Acidic side chains lay among small, mostly nonpolar residues in the loops of this site on D-ribose pyranase from Bacillus licheniformis, and a neighboring helix carried both positive and negative charge. A nanobody had to cover the nonpolar surface while accommodating those charges. Every structure here was modeled, and every statement about binding is a prediction from a computed interface, not a measurement.

Target sequence: MKKHGILNSHIAKLLADLGHTDTIVIADAGLPVPPGVPKIDLALTLGTPGFREVTKLIADEMVVEKVTAAQEIESVNPGQAAFLKAEFSNQKIDYIPHEAFKKATSQAKAVIRTGEATPYANCILHAGVIF

Starting nanobody: EVKLVESGGGLVQPGGSLRLSCAASGFTFRLADMAWYRQTPGKQRDLVADITINGKPYYGDSVKGRFTISRDNTKNTVYLQMNSLKPEDTAVYYCTAIGFIFGDGYKPWKSWGQGTQVTVSS

A model of the two together, with the target as the first chain:
């Protein structure tokens, strides 16, 4: 058993396999997952796990160079928007229309689905490198 | 029809306390996140606190440690206990609800109450 870090084997493998500029999505319970994109479904029940706790865990284990979110988050779900700004205070956050966000998920290496019950609580994490 | 009715605002001296209530109807309360926002004239509405369907609170930096958000799913009510009030807490406080309409695809919804005035003045 691992002494620390992410125990979910699908997520651990995903993060280890990321190349520079690869993307992953952390999604609320309602975000559609495009055909052909792997889904890592963490949703146990509505609200569990939440977007904030999953995002914090992934951010602690991944080199993130940029974050993309739906622009609608700022007006409709400002609590989750404030969370993203705080968690990724050292990275650029690009805001795009939700329809463009959904299209961009087709390029992701995986969608990690949470049980998050509030809208637009989604982000695309763009993999960076330490060098 | 979603209805959010705030109450408990008023005039209070610095260092005092108020408890705001927001009675909710017209939606499945236990399936919505609830929040309090505040607005001073000429400024944008600022998040004060939110609380998830699972009862997990989140606080803005300016109120952390002084304010407590809670919810009672049996009464369809969200509360904001405001302690150690300062003049800068003077604002109109708005209750909000946000969630999804499941079964109709990806349909987010959000609603605002009418607001209740809180005035902190010596």

Residues are numbered sequentially along each chain, not by an antibody scheme. At the outset, the binder's CDR3 lay across the target loops around Asp28 and Pro119, while CDR2 met the stretch from Leu46 to Glu53. Each variant was compared with the parent sequence, the best design up to that point.

F100N, in CDR3, was expected to be a weaker binder. The binder's Phe100 had rested against target Asp28, Ala117, Thr118 and Pro119, and with asparagine the complex could not be modeled reliably. A small polar amide was probably a poor substitute for that broad nonpolar face, and Phe100 stayed.

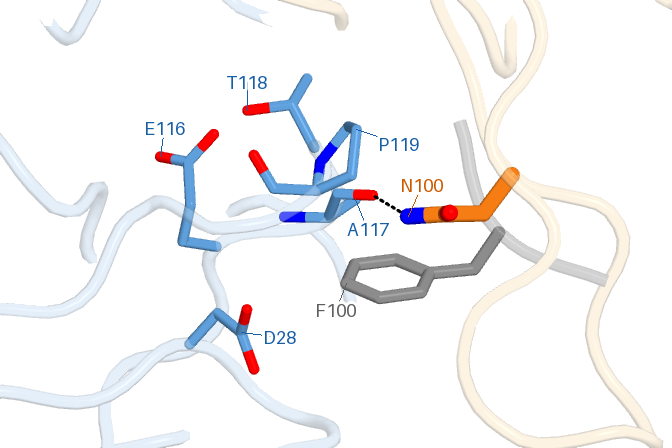
F100N is shown near target Asp28 and Glu116 to Pro119, with the old side chain gray, the new one orange and target residues blue. Throughout, dashed lines are the polar contacts of just the one model drawn; the text follows the consensus of the predictions, so the two can differ.

With F102I/K110Y, predicted binding improved. Within CDR3, Ile102 only grazed target Leu46, which phenylalanine had covered more fully. Tyr110 lost the lysine's hydrogen bonds to the backbone of target Ser75 and Val76 but still lay against Val76. A ring may have suited that valine better than a charged chain, although neither substitution was tested alone. Both were carried forward.

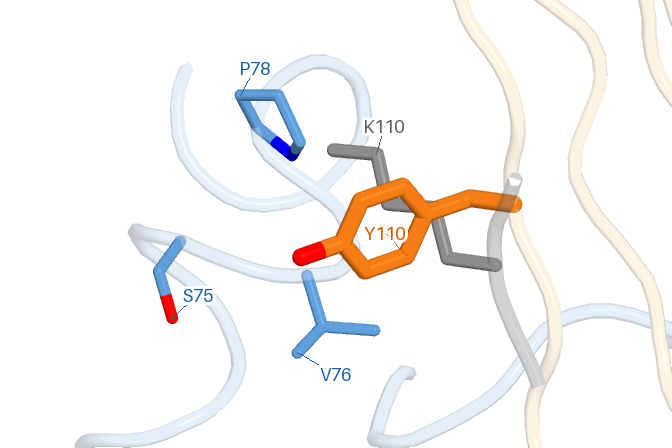
K110Y is shown beside target Ser75, Val76 and Pro78.

D33T, in CDR1, was expected to help. The binder's Asp33 had touched target Thr118 while sitting close to the negative charge of Glu116. Threonine kept the Thr118 contact and presumably relieved the repulsion. It joined the parent sequence.

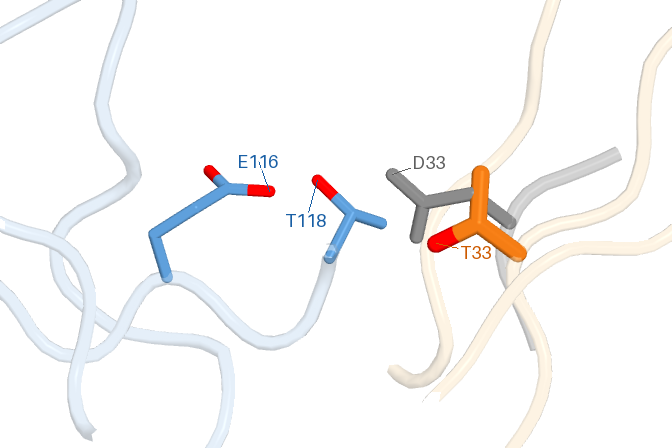
D33T appears with target Glu116 and Thr118.

F100M left predicted binding essentially unchanged. Methionine reached only target Pro119, whereas the ring had also met Ala117 and Thr118. Elsewhere, the binder's Tyr106 lost its hydrogen bond to target Asp28, among other losses, while framework Arg45 and Leu47 gained contacts with target Ser75 and Gly79. These shifts may have offset one another, and the variant was set aside.

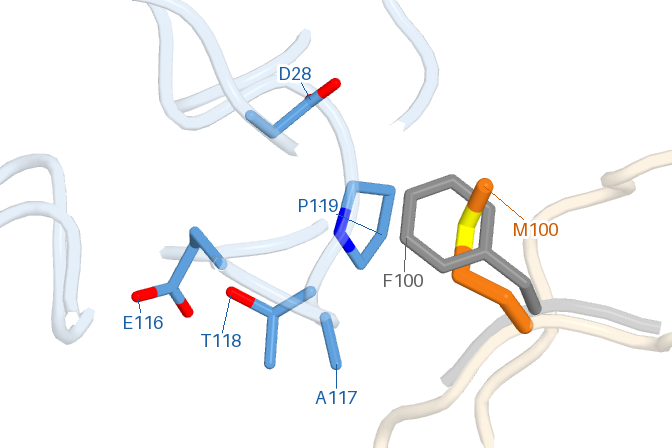
F100M is drawn among target Asp28, Ala117, Thr118 and Pro119.

The CDR3 variant I98V/F100M/G103D/Y106F was expected to be a much stronger binder. Val98 gave up target Val76 and Asn77, kept Pro119 and added Thr118. Met100 now spanned target Asp28 and Ala117 to Pro119, while position 103 had no steady contact before or after. The binder's Tyr106 had hydrogen-bonded to target Asp28, Asn122 and the Tyr120 backbone, whereas Phe106 simply lay on Ala29 and Gly30. Nonpolar fit may have outweighed the lost bonds, but this variant alone could not apportion the credit. All four substitutions were retained.

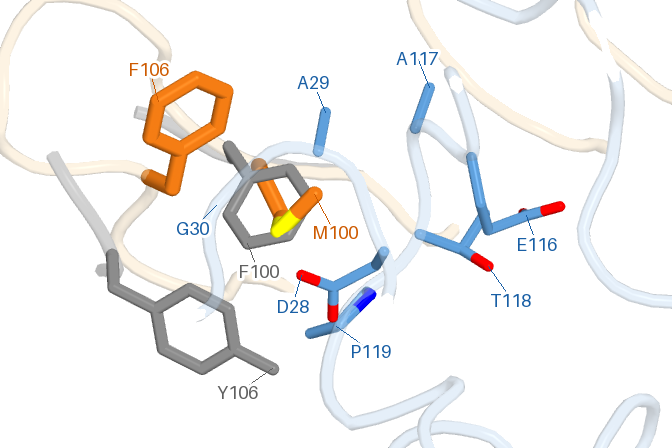
Y106F and F100M are shown with target Asp28 to Gly30 and Glu116 to Pro119.

D50Y, in CDR2, sharply reduced predicted binding. The binder's Asp50 had formed a salt bridge with target Arg52, and the tyrosine variant found no dependable placement. Losing the charge pair, adding bulk or both could have been responsible. The parent sequence kept its aspartate.

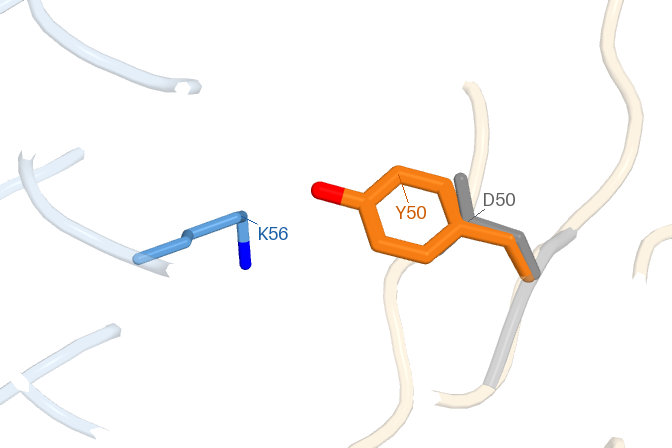
D50Y is shown near target Lys56, with the previous binder superimposed on the new pose.

The reversion F106Y was expected to hurt considerably. Tyrosine regained hydrogen bonds to target Asp28 and the Tyr120 backbone but left Ala29. The binder's Met100 also lost target Asp28, and its Ile102 lost target Leu46. The hydroxyl may have shifted the loop, or cost more to strip of water than its bonds repaid. This single substitution showed that added hydrogen bonds need not improve a prediction, and Phe106 remained.

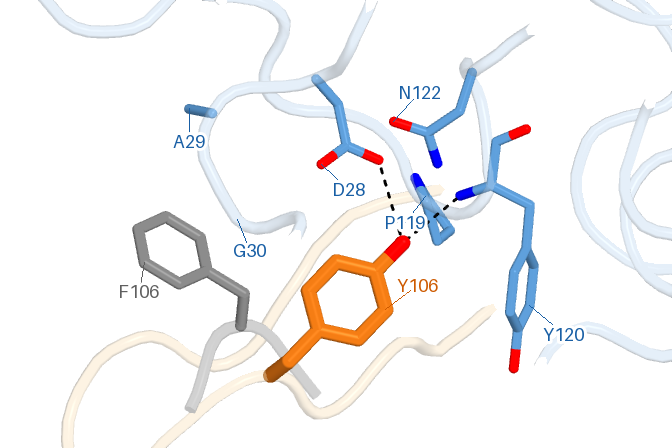
F106Y appears among target Asp28, Ala29, Gly30, Pro119, Tyr120 and Asn122.

After the reversion M100F, predicted binding was about the same. Phenylalanine met the same target residues as methionine, although a salt bridge between binder Lys56 and target Glu53 disappeared. Either large nonpolar side chain apparently served here, which suggested that F100M had contributed little to the earlier combined gain. Met100 was kept.

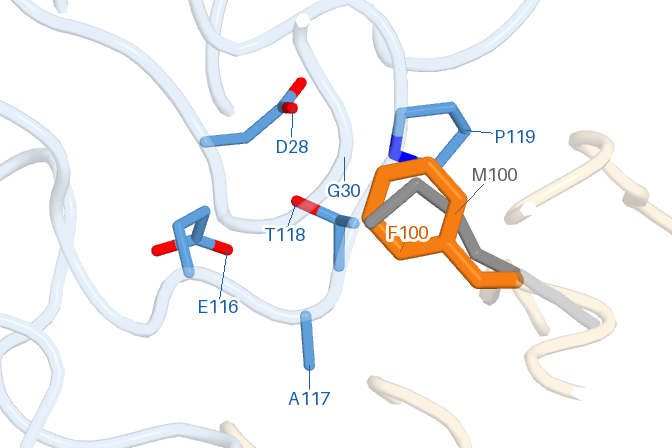
M100F is drawn with target Asp28, Gly30 and Glu116 to Pro119.

D50Y/I53F/I102Y/F106D was expected to be a far weaker binder. In the parent sequence, Asp50 paired with target Arg52, Ile53 and Ile102 leaned on target Leu46, and Phe106 covered target Ala29 and Gly30. The variant gave no trustworthy arrangement and was dropped. Because D50Y alone had already been very unfavorable, little could be learned about the other three substitutions.

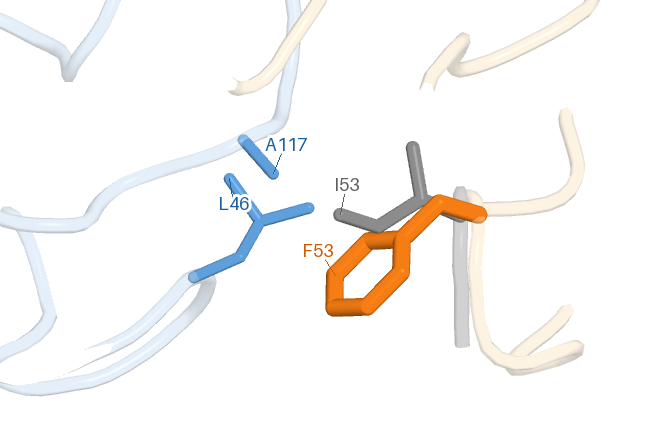
I53F is shown near target Leu46 and Ala117, with the previous binder overlaid on the new pose.

For N54T/V98W, predicted binding was greatly reduced. The binder's Asn54 had hydrogen-bonded to target Thr48 and the Gly47 backbone, and its Val98 had fitted against target Thr118 and Pro119. The new complex was too uncertain to interpret. Threonine may have broken those bonds, and tryptophan may have been too large, but the effects could not be separated. Neither was adopted.

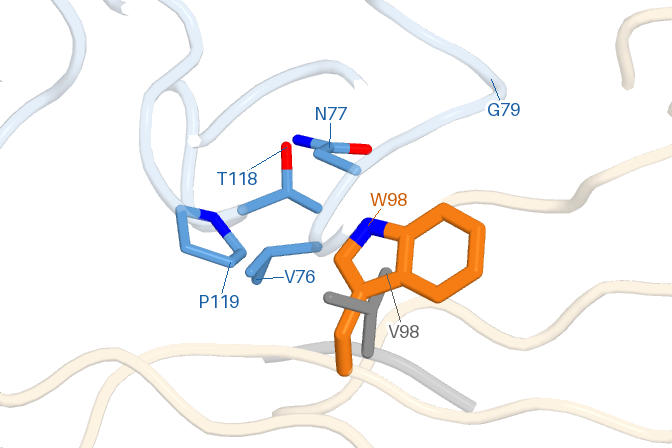
V98W appears with target Val76, Asn77, Gly79, Thr118 and Pro119.

L31M/T33S, in CDR1, made no appreciable difference to predicted binding. Met31 engaged target Leu46 more fully than leucine had, while Ser33 only brushed target Thr118. The binder's Asn54 moved its backbone-directed hydrogen bond from target Gly47 to Leu46, and contacts with target Gly79 and Asp28 were lost. Gains and losses seemed to balance, and the parent sequence stood.

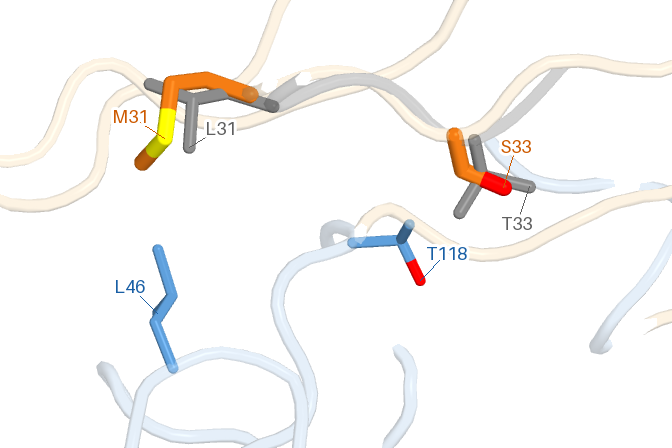
L31M and T33S are shown beside target Leu46 and Thr118.

N54T/F106T was expected to hurt badly. The binder's Thr54 touched target Gly47 but made neither of the asparagine's hydrogen bonds, and Thr106 had no lasting contact where the ring had covered target Ala29 and Gly30. New contacts elsewhere, including a hydrogen bond from binder Asp103 to target His98, evidently did not compensate. Either substitution could have dominated, and both were discarded.

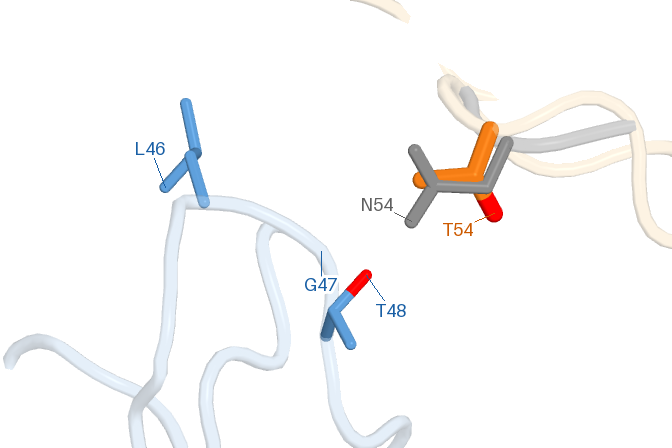
N54T is drawn next to target Leu46, Gly47 and Thr48.

T52D, in CDR2, improved predicted binding. Neither threonine nor aspartate at this binder position touched the target consistently, so the contacts did not explain the result. Longer-range electrostatics or an effect on loop shape were possible causes. Asp52 entered the parent sequence.

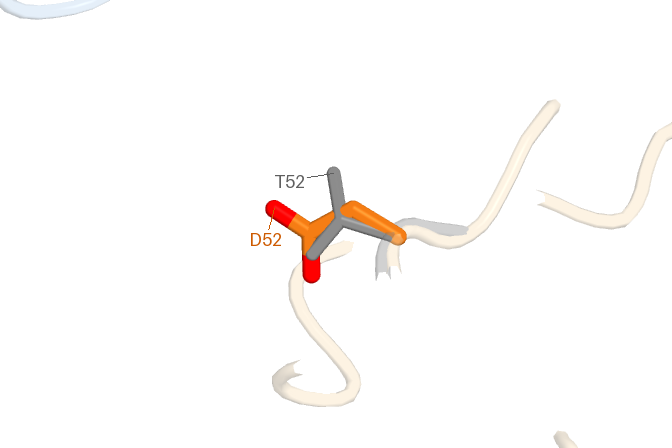
T52D is shown with no target residue close enough to be drawn.

G99L/M100H, in CDR3, was expected to be a much weaker binder. Leu99, like glycine, only skimmed target Ala117 and Pro119. His100 kept target Ala117 and reached Leu46 but abandoned Asp28, Thr118 and Pro119. The binder's Ile101 gained contacts, while its Ile53, Asn54 and Ile102 lost some. Replacing a flexible glycine, introducing a polar ring or both may have rearranged the loop. The variant was not kept.

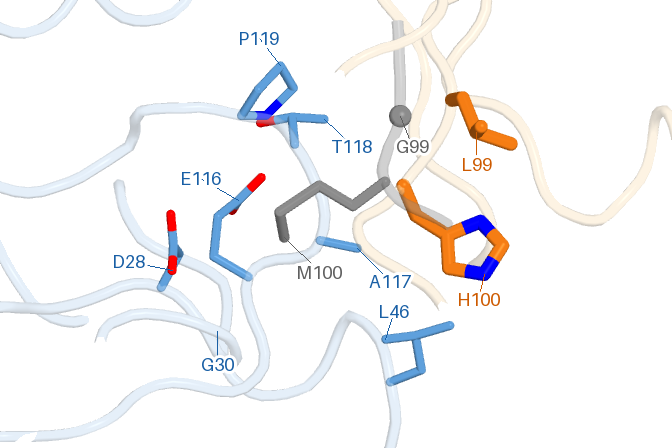
M100H and G99L appear with target Asp28, Gly30, Leu46 and Glu116 to Pro119.

The best design overall was the parent sequence established by T52D. It carried D33T/T52D/I98V/F100M/F102I/G103D/Y106F/K110Y, had a confidently modeled interface and was expected to be a far stronger binder than the starting nanobody.

Final sequence: EVKLVESGGGLVQPGGSLRLSCAASGFTFRLATMAWYRQTPGKQRDLVADIDINGKPYYGDSVKGRFTISRDNTKNTVYLQMNSLKPEDTAVYYCTAVGMIIDDGFKPWYSWGQGTQVTVSS

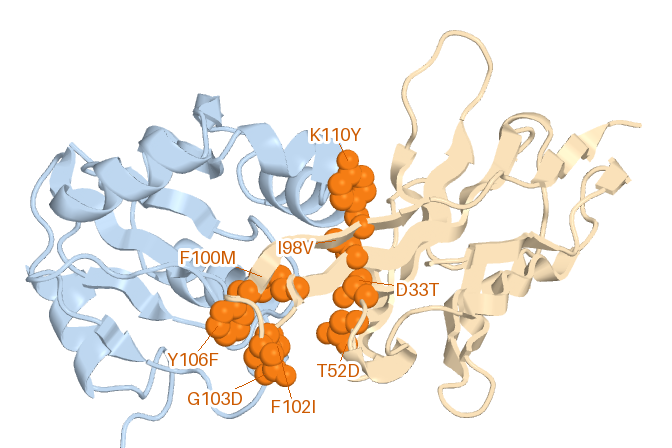
The whole final complex is shown with the target pale blue, the binder pale orange and the side chains that differ from the start as orange spheres.

Against this target, the predictions favored nonpolar CDR3 contacts alongside polar anchors in CDR2. In CDR3, that meant phenylalanine at 106 over target Ala29 and Gly30, and methionine or phenylalanine at 100 over target Ala117 to Pro119. The binder's Val98, Ile102 and Tyr110 completed this surface, though none was tested alone. In CDR2, the favored designs kept Asp50 paired with target Arg52, Ile53 against target Leu46 and Asn54 bonded to target Gly47 and Thr48. The predictions also preferred aspartate at binder position 52 and a small neutral residue at 33, near target Glu116. They argued against an acid at 33, asparagine at 100 and tyrosine at 50 or 106. With less certainty, since these came only in combinations, they also disfavored bulk at 98 or 99, histidine at 100, threonine at 54 and small polar residues at 106.